Target: a nucleotidyltransferase family protein from Desulfovibrionaceae, possibly one domain of it: MINDGIAERHKKTLFKILADCPKVKQVILFGSRAMGSYTTQSDIDIALVGDELTLTDQTKILDAIEQTNIPQKVDIVLCRTISSDELLNHIEEFGVEWDVFVGVRG

Starting antibody (heavy-chain then light-chain variable domain, each numbered sequentially from 1): VH: QVQLVESGGNVVQPGRSLRLSCTASGFEFSYYRMHWVRQAPDKGLEWVAIIQFLKDRTFYADSVKGRFTISRDNSKDTLYLQMNSLRAEDTAVYYCAKTGKLGLNGNAIVVWGQGTTVTVSS VL: DIQMTQSPSTLSASVGDRVTITCRASQSIDIYLAWYQQKPGKAPKLLIYKASNLQSGVPSRFSGSGSGTEFTLTISGLQPDDFATYYCQQVLSGRTFGQGTKVEIK

Every structure, contact and outcome below is computed by a structural model rather than measured, so each effect is a likely but unverified prediction.

## Round 1: heavy-chain R33A/K55Q, light-chain V91T

With heavy-chain R33A/K55Q and light-chain V91T in place, the antibody is predicted to associate with the target less readily than the reference, here the starting design. The reference therefore stays unchanged.

In CDR-H1, heavy-chain R33 hydrogen-bonds to the backbone of target E92 and forms a salt bridge with E93; A33 keeps only a faint contact with E92. Q55, in CDR-H2, still reaches target backbone, at C79 and I82. Heavy-chain Q52, R57 and N107 also lose polar contacts with E92 or E93. A likely reason is that alanine has no charge to offer these acids.

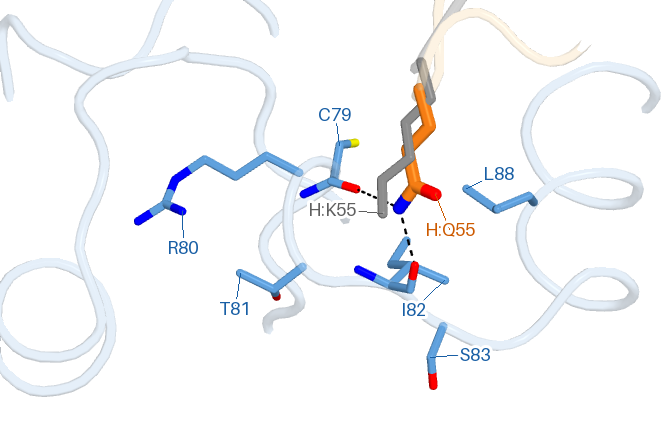
Close-up of heavy-chain K55Q near target R80, I82 and L88, with the old side chain in gray, the new one in orange and target residues in blue. Each close-up shows one of several predicted models, with close polar atoms joined by dashes; some don't hold up in repeat predictions, and the text doesn't count them.

## Round 2: heavy-chain Q52K/K55Q/K101P

With heavy-chain Q52K/K55Q/K101P installed, the binder is predicted to prove about equivalent to the reference, which is kept without these replacements.

In CDR-H2, Q52 lies against target E92 and hydrogen-bonds to E93. K52 keeps the first contact, turns the second into a salt bridge and adds a hydrogen bond to N89. In CDR-H3, K101 lies along E97 and forms a salt bridge with D99, while P101 makes only slight contact with E97 and R105. Perhaps the charge gained at 52 offsets the charge lost at 101. Q55 makes the same contacts as in Round 1.

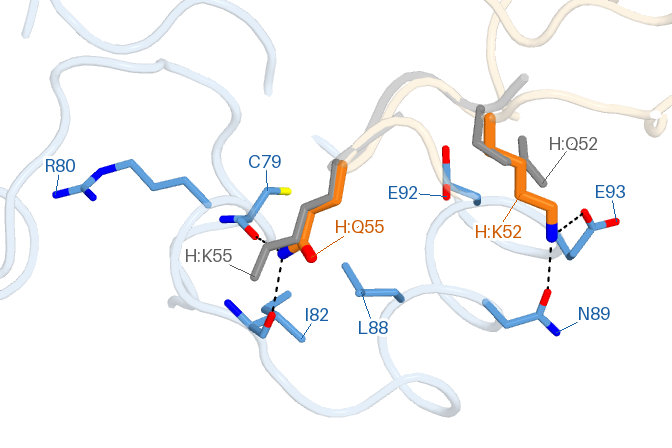
Close-up of heavy-chain Q52K/K55Q near target N89, E92, E93 and I82.

## Round 3: heavy-chain F53L/L54A/K101M

Heavy-chain F53L/L54A/K101M is classified, by prediction, as strongly affinity-reducing. The reference stands.

In the reference, CDR-H2 residue F53 rests against target I28 and E92, and its neighbor L54 fills a patch formed by C79, L88, I91 and E92. The backbone of each also hydrogen-bonds to E92. The model finds no reliable placement for the variant, so its new contacts cannot be read. Alanine's small side chain probably fills the patch poorly, but the three replacements are not separated.

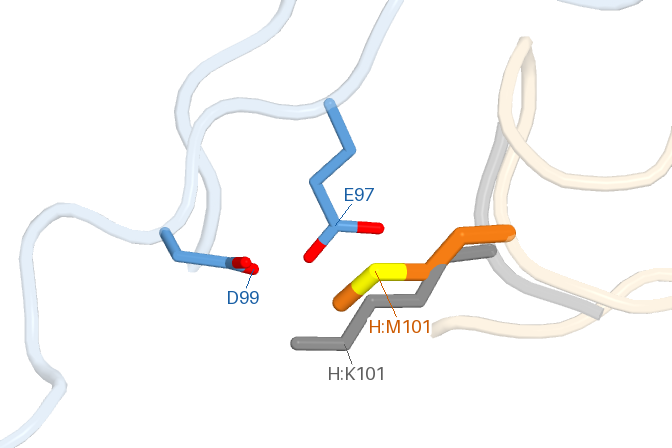
Close-up of heavy-chain K101M near target E97 and D99, with the variant laid onto the earlier design's pose.

## Round 4: heavy-chain Q52N/F53S, light-chain Y32V

Predicted binding after heavy-chain Q52N/F53S and light-chain Y32V is far worse than that of the reference, which remains in use.

Q52 and F53 serve CDR-H2 as described above, and light-chain Y32, in CDR-L1, lies against target F94. None of the new side chains is placed with confidence. One plausible factor is the loss of the aromatic ring at 53, which F53L also removed in Round 3.

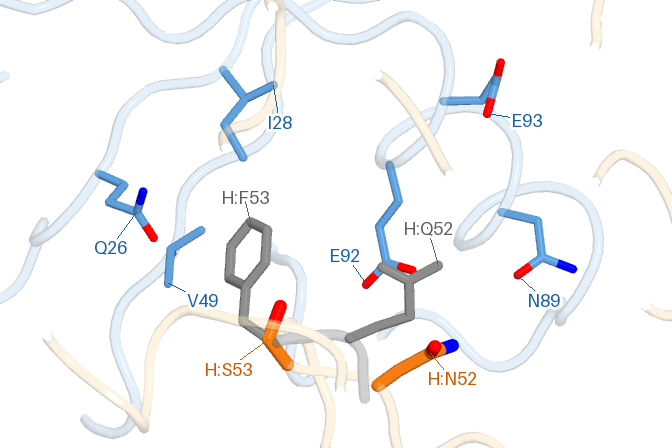
Close-up of heavy-chain Q52N/F53S near target I28, N89, E92 and E93.

## Round 5: heavy-chain R33Y/L54N/N107R

In the model, heavy-chain R33Y/L54N/N107R renders the binder far less sticky toward the target. The reference is retained.

R33 and L54 have the roles already given. N107, in CDR-H3, hydrogen-bonds to both the backbone and the side chain of target E93. The model cannot settle how the variant docks. Asparagine at 54 would set a polar group against the largely nonpolar C79, L88 and I91, which may contribute, but the blame cannot be divided among the three replacements.

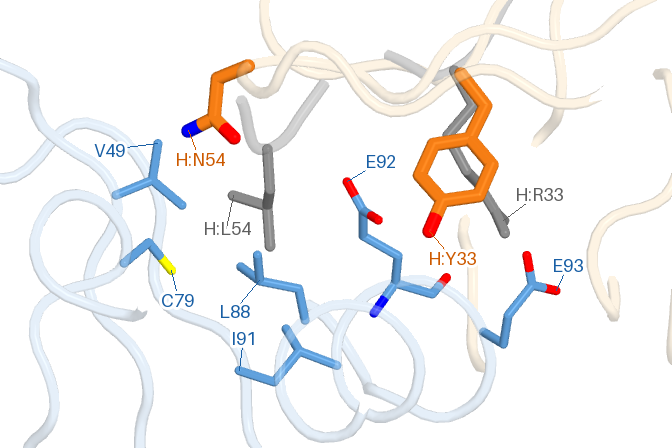
Close-up of heavy-chain R33Y/L54N near target L88, I91, E92 and E93, with the variant laid onto the earlier design's pose.

## Round 6: heavy-chain Q52Y/K55Q/R57H

The predicted effect of heavy-chain Q52Y/K55Q/R57H on binding is strongly negative, and the reference does not change.

R57, in CDR-H2, lies against target L88 and forms a salt bridge with E92. No trustworthy arrangement emerges for the three new side chains. Histidine is often uncharged, so H57 may pair less well with E92. K55Q was present in the even result of Round 2, so it need not be ruinous in itself.

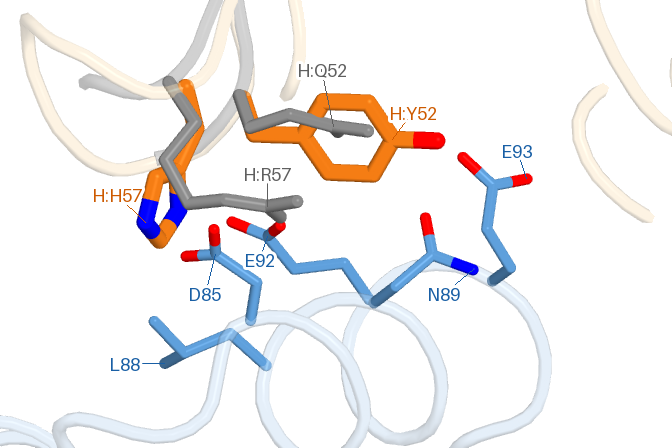
Close-up of heavy-chain Q52Y/R57H near target L88, N89, E92 and E93, with the variant laid onto the earlier design's pose.

## Round 7: heavy-chain K101H/G103L, light-chain Y32D

Carrying heavy-chain K101H/G103L and light-chain Y32D, the antibody is predicted to associate with the target far less readily than the reference, which is kept.

G103, in CDR-H3, pairs backbone to backbone with target G95. The variant's binding position is uncertain, so whether that pairing survives is unknown. Leucine's bulk may crowd the close approach that glycine permits, though the other two replacements could matter as much.

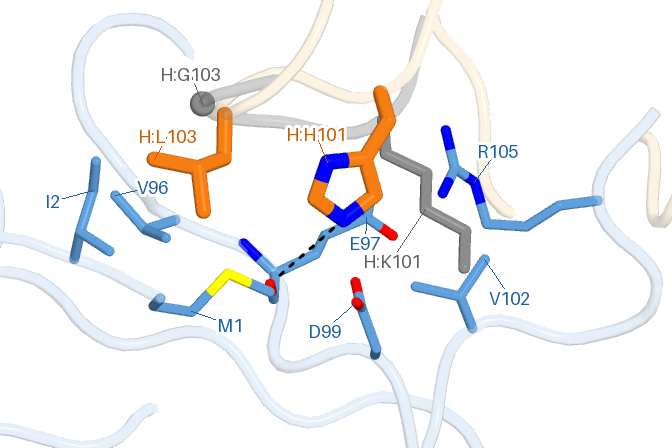
Close-up of heavy-chain K101H/G103L near target V96, E97 and D99.

## Round 8: heavy-chain Y31F/R33L/L102F

With heavy-chain Y31F/R33L/L102F installed, the binder is predicted to prove far inferior to the reference, which carries on.

Y31, in CDR-H1, lies against target K25 and Q26. L102, in CDR-H3, touches I28 and E92 and pairs backbone to backbone with E97. The model gives no dependable view of the replacements. Leucine at 33 removes the positive charge that faces E92 and E93, a probable cost.

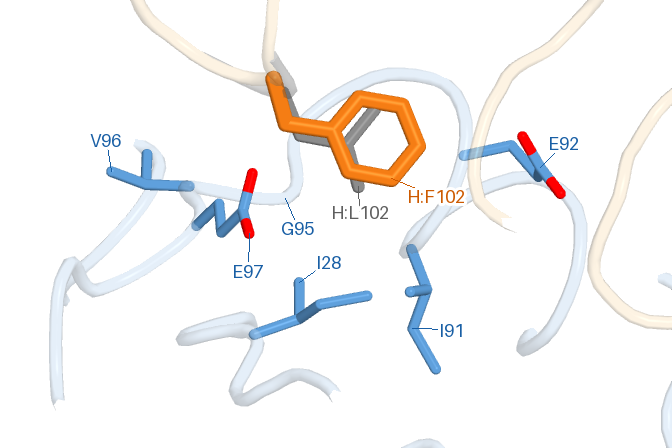
Close-up of heavy-chain L102F near target I28, E92, V96 and E97.

## Round 9: heavy-chain L54F/L102F, light-chain K50R

Heavy-chain L54F/L102F with light-chain K50R is classified, by prediction, as affinity-reducing, so the reference is unchanged.

Here the variant's contacts can be read. F54 keeps every contact of L54, and F102 keeps those of L102 while adding V96 and a broader touch on E97. Light-chain residue 50, in CDR-L2, grazes target I2 either way. Heavy-chain F53 shifts from I28 to V49, and N107 gains contact with E93. These contacts do not explain the loss.

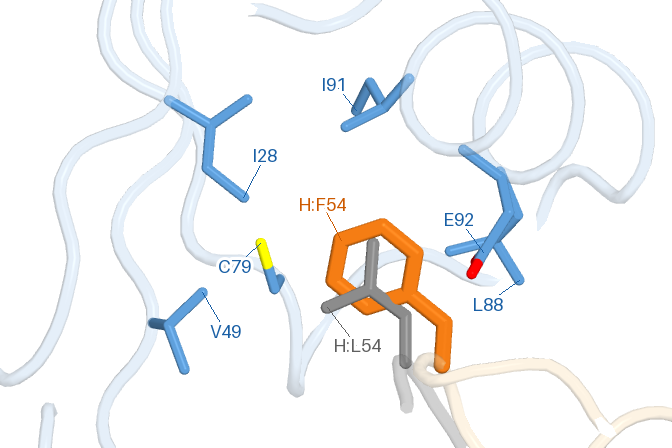
Close-up of heavy-chain L54F near target C79, L88, I91 and E92.

## Round 10: heavy-chain Y31T/L54K, light-chain R95W

Predicted binding after heavy-chain Y31T/L54K and light-chain R95W is far worse than that of the reference, which holds its place.

Light-chain R95, in CDR-L3, forms a salt bridge with target E93, and tryptophan cannot replace that charge. The contacts of heavy-chain Y31 and L54 were described earlier. The variant's pose is unresolved, and the three effects stay entangled.

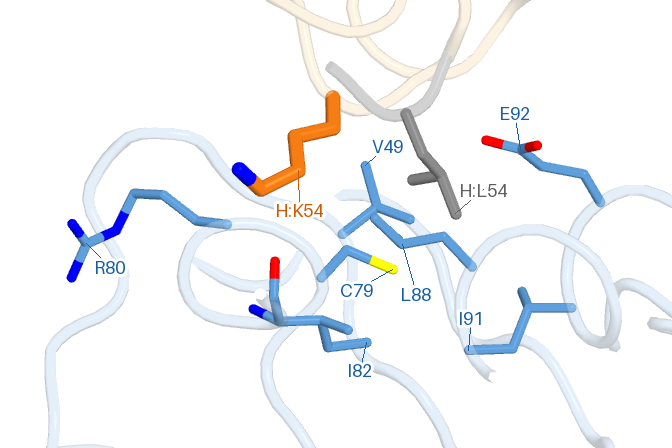
Close-up of heavy-chain L54K near target C79, L88, I91 and E92.

## Round 11: heavy-chain K55E/R57K/N107V

In the model, heavy-chain K55E/R57K/N107V renders the binder far less sticky toward the target. The reference persists.

K55's side chain hydrogen-bonds to the backbone of target R80 and I82 and rests on R80. R57 and N107 engage E92 and E93. No convincing placement is found for the variant. Valine's side chain cannot hydrogen-bond to E93 as asparagine's does, which may be part of the cost.

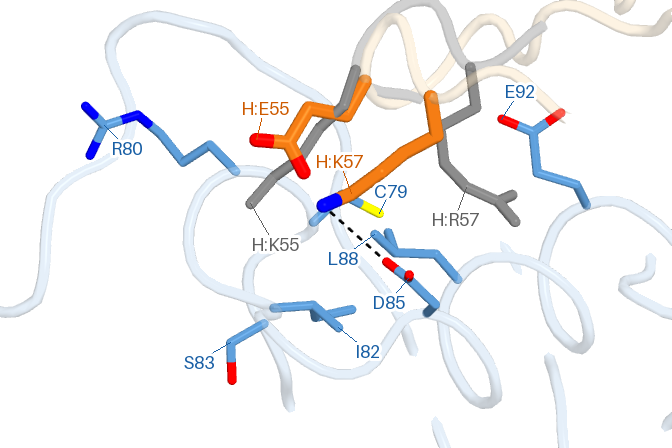
Close-up of heavy-chain K55E/R57K near target R80, I82, L88 and E92.

## Round 12: heavy-chain L54K/K55E/K101N

The predicted effect of heavy-chain L54K/K55E/K101N on binding is strongly negative, and the reference is left as it was.

L54K and K55E both return in new company, and again the model cannot place the variant securely. Lysine at 54 would bring a charge to the patch of C79, L88 and I91, a likely burden. K101N also gives up the charge that meets D99.

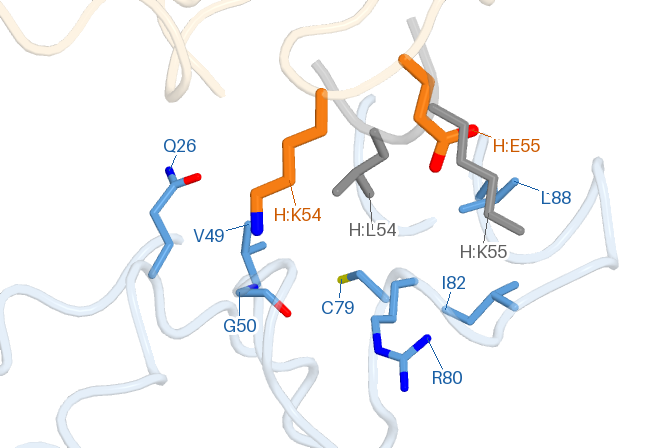
Close-up of heavy-chain L54K/K55E near target C79, R80, I82 and L88, with the variant laid onto the earlier design's pose.

## Round 13: heavy-chain Q52R, light-chain Y32F/S93G

Carrying heavy-chain Q52R and light-chain Y32F/S93G, the antibody is predicted to associate with the target more readily than the reference. All three replacements are carried forward in a new reference.

R52 hydrogen-bonds to target N89, lies against E92 and E93, and forms a salt bridge with E93. Light-chain F32 keeps the contact with F94, while G93, in CDR-L3, gains only a light touch on E93. Heavy-chain R33 loses its salt bridge with E93. The charge at 52 may help, although K52 brought no net gain in Round 2.

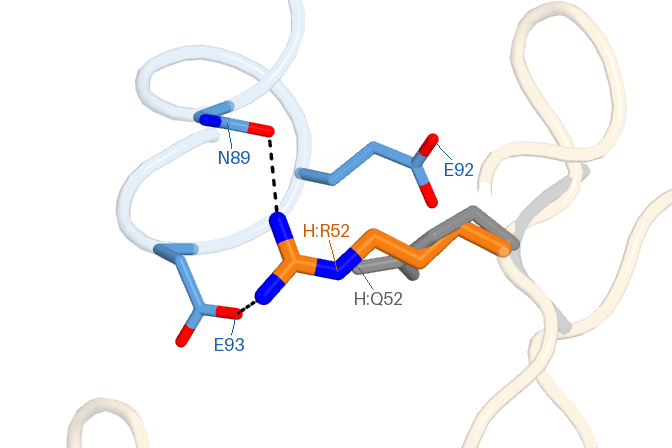
Close-up of heavy-chain Q52R near target N89, E92 and E93.

## Round 14: heavy-chain K55Q/T99Q/K101R

With heavy-chain K55Q/T99Q/K101R installed, the binder is predicted to prove inferior to the reference, which keeps its Round 13 form.

Q55 reaches the backbone of target C79 and I82 and touches L88. Residue 99, in CDR-H3, has no steady contact before or after. R101 forms a salt bridge with E97 but gives up the one with D99. R33 gains a salt bridge with E92 as R57 loses its own. Charged pairs seem to be exchanged rather than added, which may be why nothing is gained.

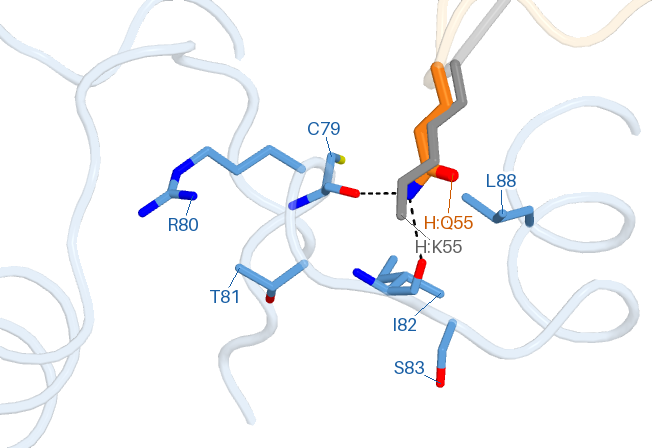
Close-up of heavy-chain K55Q near target C79, R80, I82 and L88.

## Round 15: heavy-chain Y31E/L54R/G103V

Heavy-chain Y31E/L54R/G103V is classified, by prediction, as strongly affinity-reducing. The reference is again retained.

In this reference Y31 rests on target Q26 alone, while L54 and G103 keep their original roles. The model offers no reliable pose for the variant. Arginine at 54, like lysine before it, would bring charge to a mostly nonpolar patch, a probable fault that cannot be separated from the other two changes.

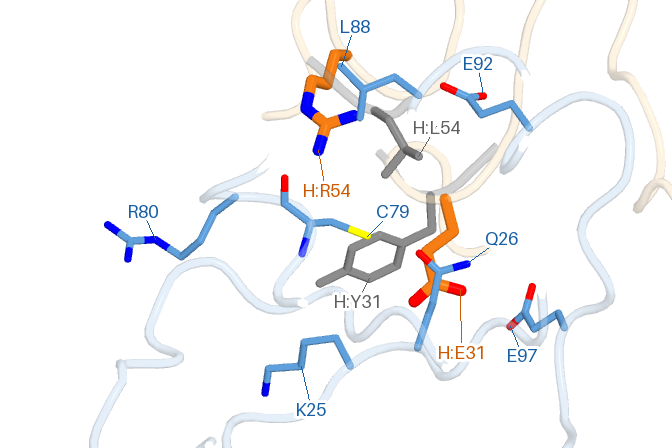
Close-up of heavy-chain Y31E/L54R near target Q26, C79, L88 and E92, with the variant laid onto the earlier design's pose.

## Round 16: heavy-chain R52Y/K101R/L104E

Predicted binding after heavy-chain R52Y/K101R/L104E is better than that of the reference, and all three replacements are carried forward.

Y52 gives up the salt bridge with target E93 and the hydrogen bond to N89, but still lies against E92 and E93 and hydrogen-bonds to E93. R101 now forms salt bridges with both E97 and D99. Residue 104, in CDR-H3, has no steady contact either way. R33 regains its salt bridge with E93, and R57 touches N89. The fuller charge pairing at 33 and 101 may account for the gain, but no single replacement can be credited.

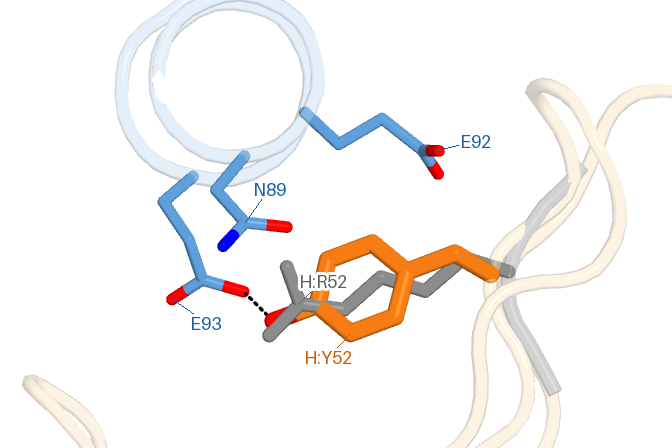
Close-up of heavy-chain R52Y near target N89, E92 and E93.

## The best design

The Round 16 variant is the overall best, predicted to bind far better than the starting antibody. It differs by heavy-chain Q52Y/K101R/L104E and light-chain Y32F/S93G.

Final antibody: VH: QVQLVESGGNVVQPGRSLRLSCTASGFEFSYYRMHWVRQAPDKGLEWVAIIYFLKDRTFYADSVKGRFTISRDNSKDTLYLQMNSLRAEDTAVYYCAKTGRLGENGNAIVVWGQGTTVTVSS VL: DIQMTQSPSTLSASVGDRVTITCRASQSIDIFLAWYQQKPGKAPKLLIYKASNLQSGVPSRFSGSGSGTEFTLTISGLQPDDFATYYCQQVLGGRTFGQGTKVEIK

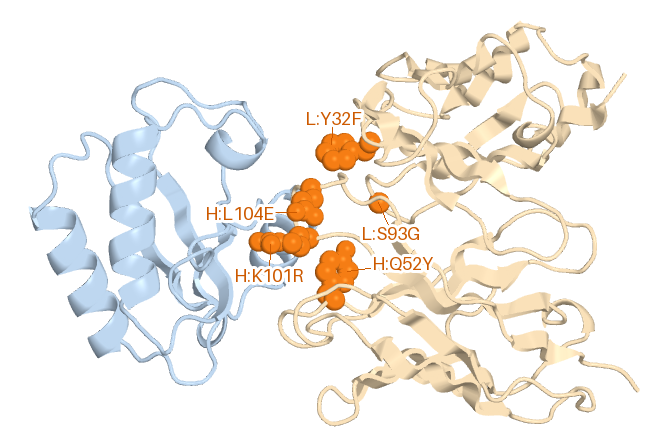
The whole final complex, with the target in pale blue, the binder in pale orange and the side chains that differ from the start as orange spheres.

## What this target wants from a binder

The predictions favor a heavy-chain-led interface built around the target's acidic residues, E92, E93, E97 and D99. Arginine suits heavy-chain 33 and 57 and light-chain 95; every replacement tried there sits in a losing variant. Heavy-chain 101 is more forgiving: arginine appears in the best design, though also in a losing one, and proline in an even one, but methionine, histidine and asparagine appear only in far weaker ones.

Beside the acids lies a mostly nonpolar patch, C79, L88 and I91, where leucine at heavy-chain 54 is favored. Small, polar and charged substitutes all accompany large losses, and even phenylalanine accompanies a loss. Phenylalanine at 53 also looks worth keeping.

Heavy-chain 52 accepts several side chains. Arginine and then tyrosine accompany gains, though tyrosine also appears in a failing combination. Lysine at 55 is the safer choice: glutamine never accompanies a gain, and glutamate accompanies two large losses.

In CDR-H3, the predictions favor leucine at 102, glycine at 103 and asparagine at 107. In CDR-H1, they favor tyrosine at 31. On the light chain, an aromatic residue at 32 suits F94, whereas valine and aspartate appear in losing variants; L92, which also meets F94, is untested.

What to avoid, then, is charge at 54, bulk at 103 and loss of positive charge at 33. Because replacements always came in groups, each of these lessons is a lead to test singly.